# Point mutations in a minibinder against a Burkholderiales thioredoxin-like protein

Target, a thioredoxin-like fold domain-containing protein from Burkholderiales: MTTATATPSESRPKASALPLPSSLKAAATSAASRGQPLVVMTTLDGCPYCEVVRNNYLLPMLKSGEIEAVQIDVLDKRRNLQDFEGELVSPADQARAWKARFTPTVLFFDARGRELAERLVGMALPDFYGAYLDARLREARAKLR

Starting minibinder, 68 residues: QRSERLRRLRREFMRFLRRHGIRIPEDAIYSAFAGFADDGDVDEDDEEQVREMMEQYLRQYRAYRRRQ

Folding the sequences together gives this model.
Amino acid sequence: MTTATATPSESRPKASALPLPSSLKAAATSAASRGQPLVVMTTLDGCPYCEVVRNNYLLPMLKSGEIEAVQIDVLDKRRNLQDFEGELVSPADQARAWKARFTPTVLFFDARGRELAERLVGMALPDFYGAYLDARLREARAKLR
Amino acid sequence: QRSERLRRLRREFMRFLRRHGIRIPEDAIYSAFAGFADDGDVDEDDEEQVREMMEQYLRQYRAYRRRQ
Repeated sequence: MTTATATPSESRPKASALPLPSSLKAAATSAASRGQPLVVMTTLDGCPYCEVVRNNYLLPMLKSGEIEAVQIDVLDKRRNLQDFEGELVSPADQARAWKARFTPTVLFFDARGRELAERLVGMALPDFYGAYLDARLREARAKLR
Repeated sequence: QRSERLRRLRREFMRFLRRHGIRIPEDAIYSAFAGFADDGDVDEDDEEQVREMMEQYLRQYRAYRRRQ
């Protein structure tokens, strides 16, 4: 057997995805217990700037333990997600409720679902995105202490 | 005329980007708005969110220009 083909699921970089949460309330509570905001990225397949934000910033920081981060797909109507009030919603409905269907949007939550810093919408100045992200994280962490 | 809201909002965003010399590929712009197109509706809250985003971009752009 000499197959060198990667299947579509194998060739897609699943390791480049942030965790898909089953509960925002649980994820944010866990993050807050460690003095961290829950970082949420809204995303969709084929979104180039979503790939940049995820791969160049959020995923490396998650793997190093610097942040607590999850993602939700703005078109995903199939999965169930527990929101901050304990209700089951789809990821698509949650993104709509946050008015965060423009992708990527990066949000910073406490355990009660309050935003701890101004969300980052899109990527206007790619060279400065890291500085904007760092500033938001510092602000969010300060409000959690 | 109501189906025009999304196209108008996207055009407004593109004009804003051009006015300030912010270069974003067209496919990235269309993909960023894909979540709105799913149900075909753009409401006042969606329009407000995009305009708030443009204000955020403008603040960043003005700060950048002051450093240049």

The site is formed largely by the target's loops around Phe102 and from Glu118 to Phe128, bordered by helical residues such as Tyr49 and Tyr132. The binder meets it mainly with helix 2, helix 3 and the loop between them. All structures and outcomes here are computed, and none is measured. Each mutant is made from, and compared with, the best design so far, called the incumbent.

## The edges near target Leu125 and Tyr49

With glutamine in place of binder Tyr61, the mutant is predicted to bind about as strongly as the incumbent. Either side chain in this helix 3 position only grazes target Leu125, so the ring seems to contribute little. Binder Tyr57 loses contacts with target Val121 to Met123, while binder Gln49 gains a hydrogen bond to the backbone of target Phe102. Tyr61 stays.

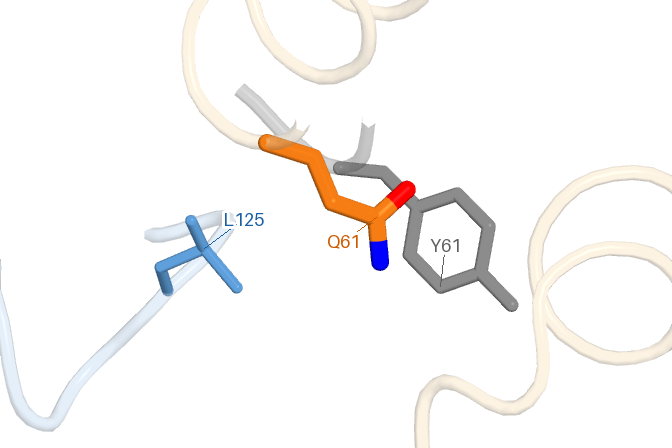
Glutamine in place of binder Tyr61 near target Leu125, with the old side chain gray, the new one orange and target residues blue. Only one of the repeated predictions is pictured each time, with dashes for its possible hydrogen bonds; the text goes by what most predictions agree on, which may be fewer bonds.

Glutamine in place of binder Ala28 gives what is predicted to be a better binder. The alanine, on helix 2, just brushes target Pro48. The longer glutamine lies against target Tyr49 and hydrogen-bonds to its backbone, which plausibly explains the gain. Binder Asp39 also forms a salt bridge with target Lys77. This mutant becomes the incumbent.

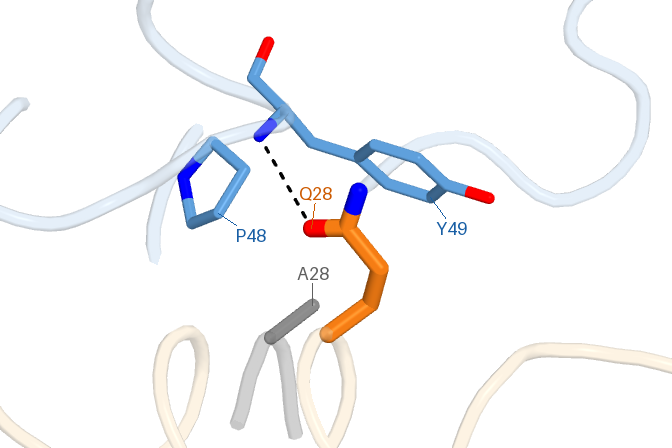
Glutamine in place of binder Ala28, with target Pro48 and Tyr49.

Modeling suggests that, with isoleucine in place of Pro25, the binder loses much of its affinity. No reliable bound arrangement emerges. The proline makes only glancing contact with target Tyr49, so its value may lie in shaping the loop that leads into helix 2.

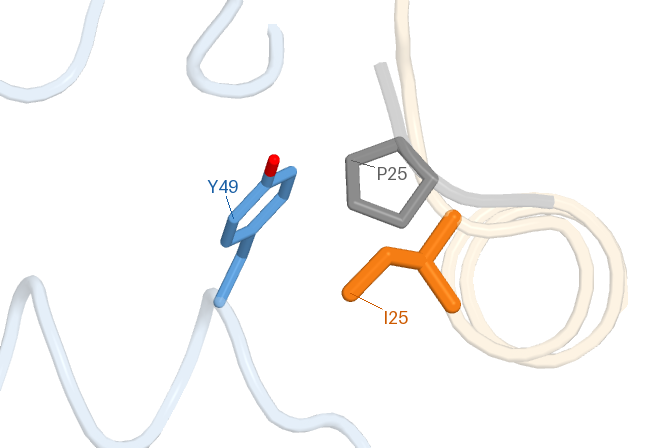
Isoleucine in place of binder Pro25, with target Tyr49.

Arginine in place of binder Ala32 is expected to weaken binding greatly. The alanine, on helix 2, rests on target Phe102 and shares a backbone-to-backbone hydrogen bond with target Thr103. The mutant cannot be placed with confidence, perhaps because a long, positively charged side chain is hard to accommodate so close to the target's backbone.

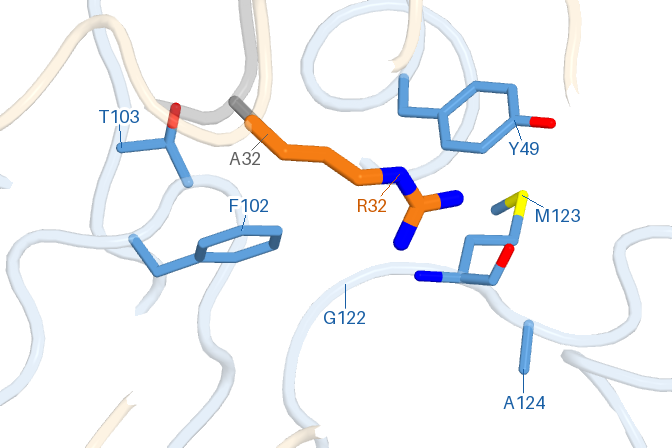
Arginine in place of binder Ala32, laid onto the earlier pose, with target Tyr49, Phe102, Thr103 and Gly122 to Ala124.

## The binder loop beside target Leu75

With asparagine in place of binder Asp38, the mutant is predicted to bind far less strongly than the incumbent, and its position on the target becomes uncertain. The aspartate lies against target Leu75 and, in the starting design, also pairs with target Lys77. Asparagine is similar in shape but neutral, which suggests that the charge matters.

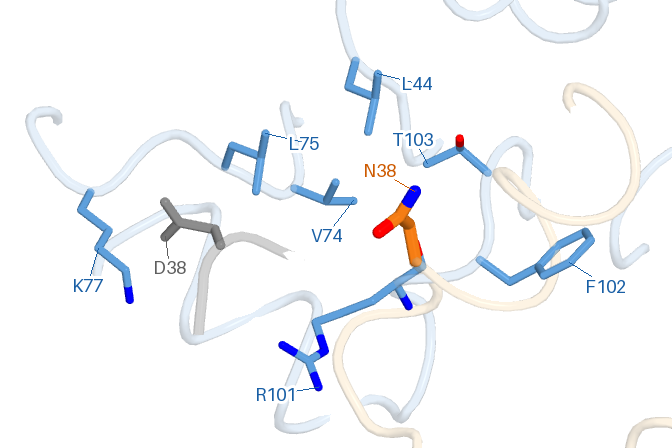
Asparagine in place of binder Asp38, laid onto the earlier pose, with target residues including Leu75, Lys77 and Arg101.

Tryptophan in place of binder Gly35 yields a much worse binder in the prediction, with no dependable docking. This loop glycine sits at the edge of contact with target Leu44, Val74, Leu75 and Arg101. There may be no room for an indole, or the loop may need glycine's backbone freedom.

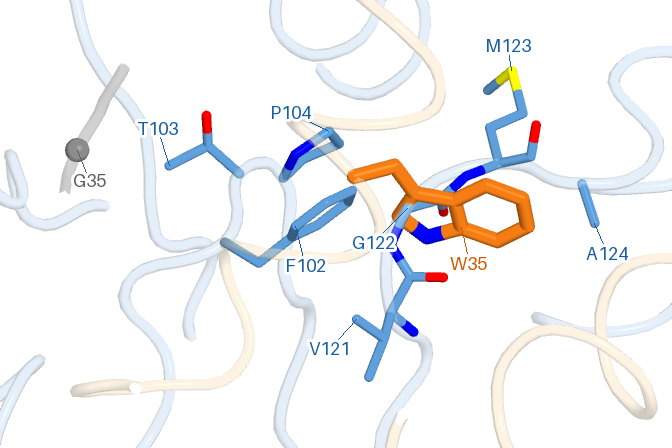
Tryptophan in place of binder Gly35, laid onto the earlier pose, with target Phe102 to Pro104 and Val121 to Ala124.

Modeling indicates that, with glutamine in place of Asp38, the binder loses a great deal of affinity. The aspartate's contact with target Leu75 gives way to an uncertain complex. Both amides remove the negative charge, which may serve the basic target surface nearby or the binder's own loop.

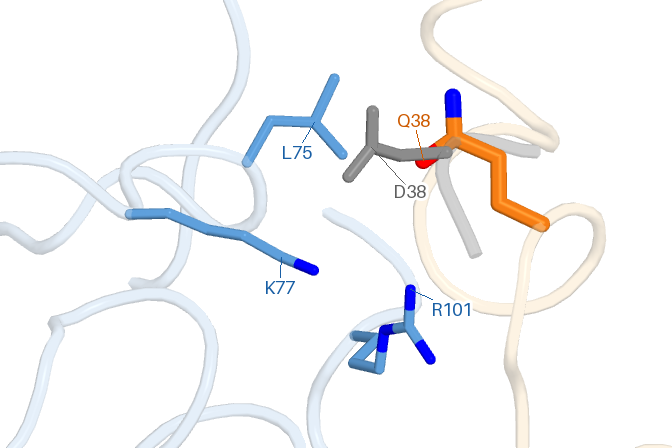
Glutamine in place of binder Asp38, with target Leu75, Lys77 and Arg101.

## Helix 3 and the loop facing target Phe102

Alanine in place of binder Val50 is expected to strengthen binding. The valine has no consistent contact with the target, whereas the alanine meets target Phe102, so a smaller side chain may let helix 3 settle closer. Binder Asp41 gains a salt bridge with target Arg96 and a hydrogen bond to target Arg101, and binder Ile24 reaches target Ala124, although some other contacts lapse. Ala50 joins Gln28 in the incumbent.

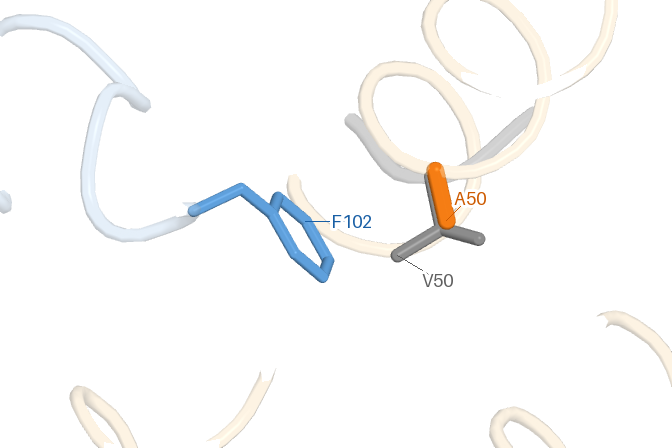
Alanine in place of binder Val50, with target Phe102.

With leucine in place of binder Tyr64, the mutant is predicted to bind far less strongly. The tyrosine, late in helix 3, lies against target Leu125 and Phe128, and leucine keeps both partners while adding target Tyr132. These local contacts do not explain the drop, but the new interactions of binder Ile24 and Asp41 disappear, suggesting that the ring helps set the binder's position.

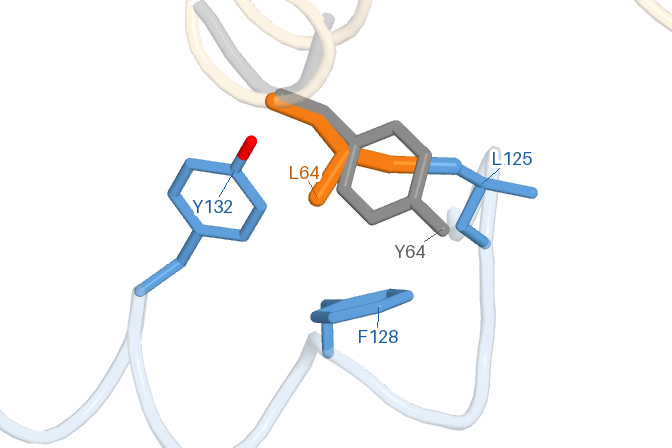
Leucine in place of binder Tyr64, with the old binder laid onto the new pose, beside target Leu125, Phe128 and Tyr132.

Tryptophan in place of binder Phe36 makes for a much poorer predicted binder. The phenylalanine, in the loop after helix 2, nestles against target Arg101 and Phe102, while the mutant finds no convincing fit. Since both residues are aromatic, the indole's size or shape is the likely difficulty.

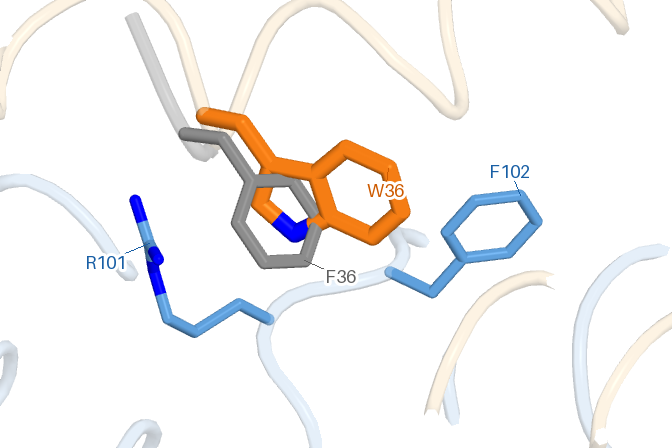
Tryptophan in place of binder Phe36, with target Arg101 and Phe102.

Modeling suggests that, with tyrosine in place of Glu52, the binder loses affinity. The glutamate, on helix 3, sits near the like charge of target Glu118. Tyrosine hydrogen-bonds to that residue and lies along it and target Arg119 and Val121, while binder Gln56 stops packing against Val121. The contacts look favorable on balance and leave the loss unexplained. Glu52 stays.

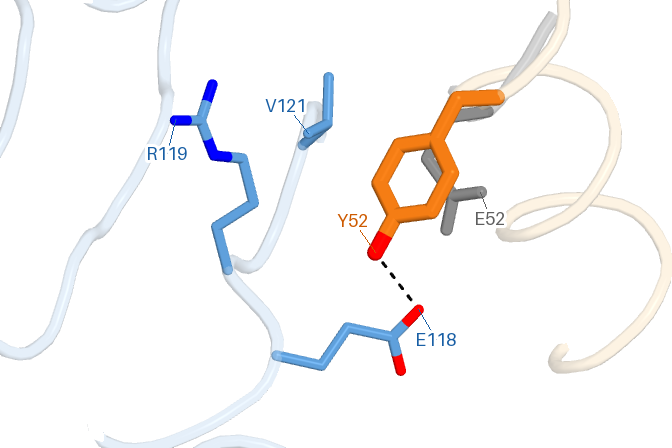
Tyrosine in place of binder Glu52, with target Glu118, Arg119 and Val121.

## Helices 2 and 3 near target Gly122 and Met123

Histidine in place of binder Ala32 is expected to strengthen binding greatly. It keeps alanine's backbone hydrogen bond with target Thr103, fits against target Tyr49, Gly122 and Met123, and adds hydrogen bonds to the backbones of Thr103 and Met123. Binder Gln28 now bonds to the side chain of target Tyr49 instead of its backbone, and to the backbones of target Met123 and Ala124. A compact polar ring apparently suits this space where arginine does not. The incumbent now carries Gln28, His32 and Ala50.

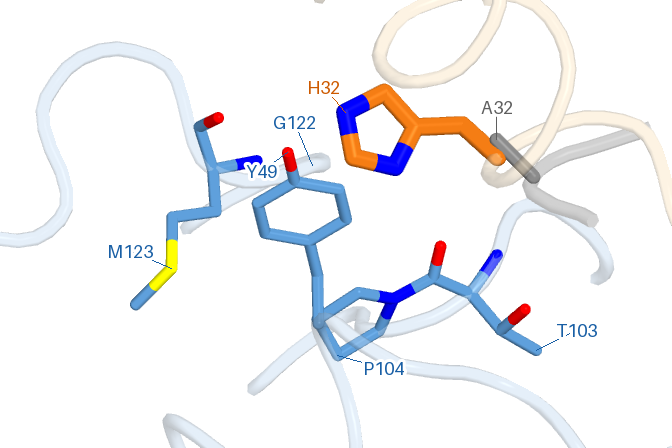
Histidine in place of binder Ala32, with target Tyr49, Thr103, Pro104, Gly122 and Met123.

With glutamate in place of binder Asp27, the mutant is predicted to bind about as strongly as the incumbent. Neither acid at this helix 2 position keeps a stable contact with the target, so the extra methylene presumably has little to affect. Asp27 stays.

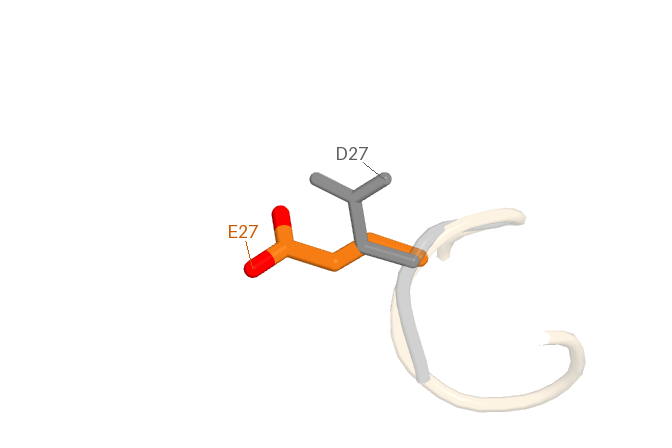
Glutamate in place of binder Asp27, with no target residue close enough to draw.

Isoleucine in place of binder Met53 gives a far worse binder by prediction. The methionine reaches from helix 3 to target Phe102, Val121 and Gly122, but isoleucine misses Gly122. Despite new contacts elsewhere, binder Gln28 and His32 lose their hydrogen bonds to the target's Met123–Ala124 backbone. The shorter, branched side chain may disturb the seating of both helices.

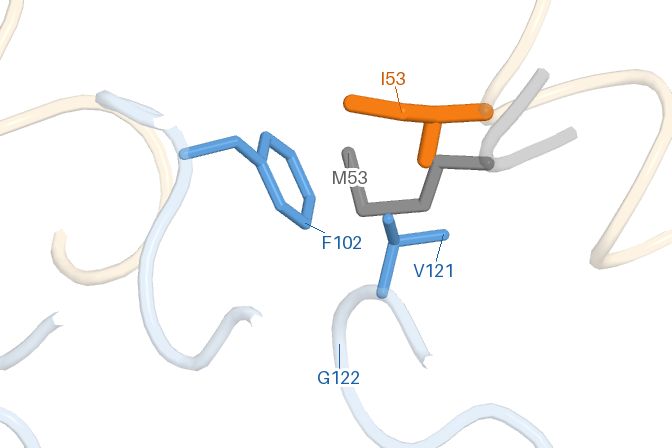
Isoleucine in place of binder Met53, with target Phe102, Val121 and Gly122.

## Helix 3 beside target Tyr132

Modeling indicates that, with aspartate in place of Ala63, the binder retains about the same affinity. A faint contact with target Tyr132 becomes a hydrogen bond. At the rim of the interface, such a bond may merely replace one with water. Ala63 stays.

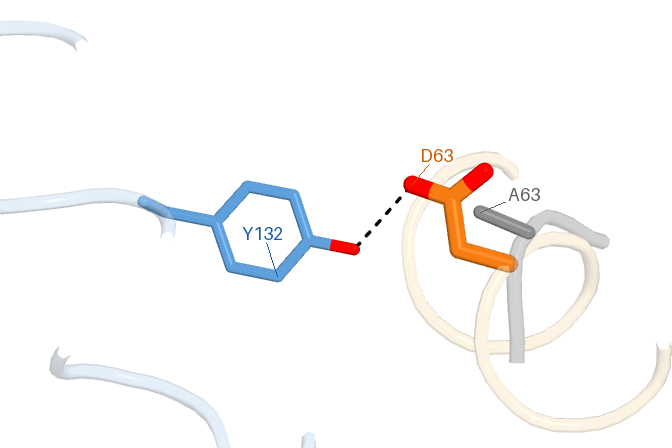
Aspartate in place of binder Ala63, with target Tyr132.

Valine in place of binder Gln60 is expected to leave binding roughly unchanged. The glutamine rests against target Ala124 and Tyr132, and valine extends this contact to target Leu125 and Phe128. The added nonpolar packing may be offset by lost hydrogen bonds, from binder Gln28 to target Tyr49 and from binder His32 to target Met123. Gln60 stays.

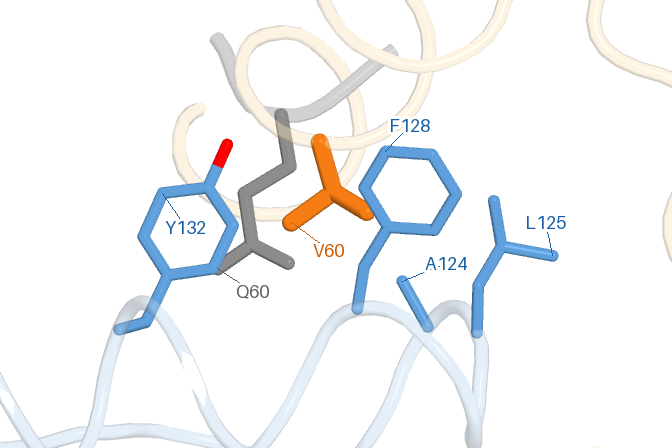
Valine in place of binder Gln60, with target Ala124, Leu125, Phe128 and Tyr132.

With tryptophan in place of binder Gln60, the mutant is predicted to bind far less strongly. The indole keeps target Ala124 and Tyr132 and adds target Met123 and Tyr129, but packing is lost between binder His32 and target Met123, and between binder Gln49 and target Lys99. Because valine is tolerated, bulk is a likelier cause than the loss of the amide.

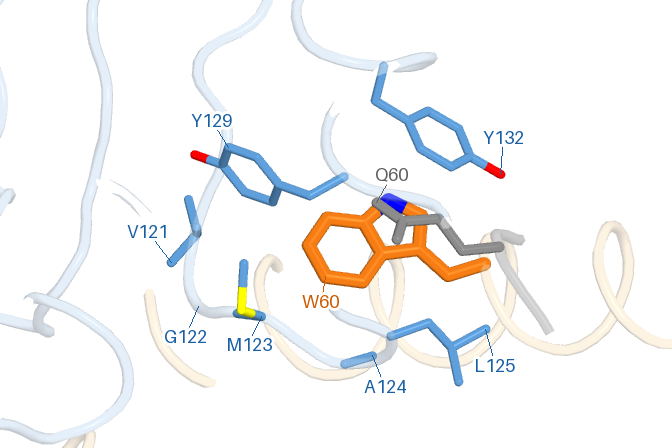
Tryptophan in place of binder Gln60, with target Val121 to Leu125, Tyr129 and Tyr132.

## Around target Arg101 and Phe102

Tyrosine in place of binder Phe33 produces a much weaker predicted binder, with no trustworthy bound structure. The phenylalanine, on helix 2, presses against target Phe102. The added hydroxyl may crowd this nonpolar contact or be buried without a partner.

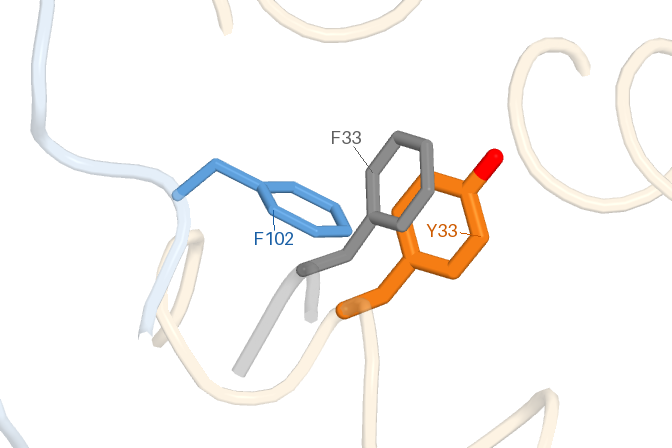
Tyrosine in place of binder Phe33, with target Phe102.

Modeling suggests that, with glutamate in place of Asp41, the binder keeps essentially the same affinity. Both residues hydrogen-bond to target Arg101 through the binder's loop backbone, which is probably why side-chain length matters little. Asp41 stays.

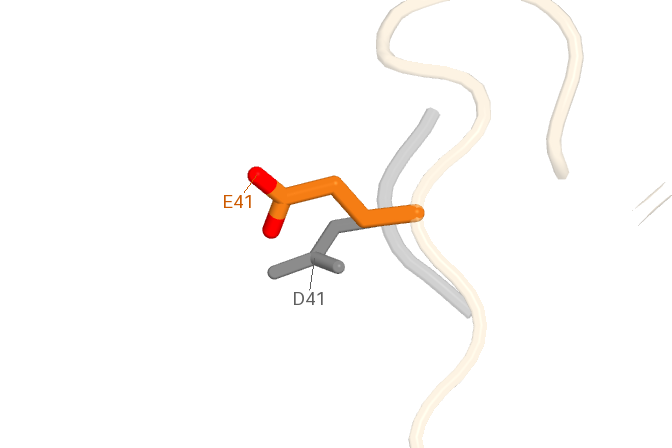
Glutamate in place of binder Asp41, with no target residue close enough to draw.

## The resulting design

The best design carries Gln28, His32 and Ala50. It is predicted to bind far better than the starting design, and its interface is modeled with confidence.

Final sequence: QRSERLRRLRREFMRFLRRHGIRIPEDQIYSHFAGFADDGDVDEDDEEQAREMMEQYLRQYRAYRRRQ

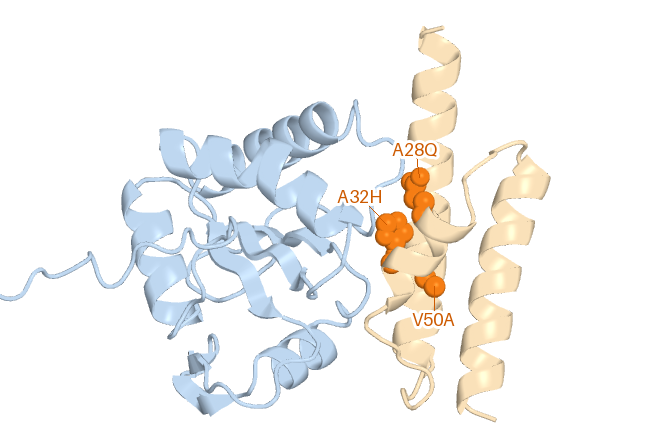
The final complex, with the target pale blue, the binder pale orange and the side chains that differ from the start as orange spheres.

## What this target wants from a binder

The predictions favor close nonpolar packing around target Phe102, supplied by binder Phe33, Phe36, a flexible Met53 and a small Ala50. Beside this cluster, they favor polar side chains that reach the target's exposed backbone at Thr103, Met123 and Ala124 and lie against its Tyr49: histidine at binder position 32 and glutamine at 28. Binder Tyr64 is preferred over leucine against target Leu125 and Phe128, and binder position 60 accepts glutamine or valine. Binder Asp45, Asp46 and Arg59 complement target Lys99, Arg101 and Glu118 in the model, though none is tested by mutation.

The predictions disfavor tryptophan at binder positions 35, 36 and 60, tyrosine at 33 and 52, arginine at 32 and isoleucine at 53. They favor keeping Pro25 and Asp38, despite the little direct contact these make. Binder positions 27, 41, 61 and 63 tolerate the substitutions tried. Added contacts alone are a poor guide, as several mutants gain them without any predicted gain in affinity.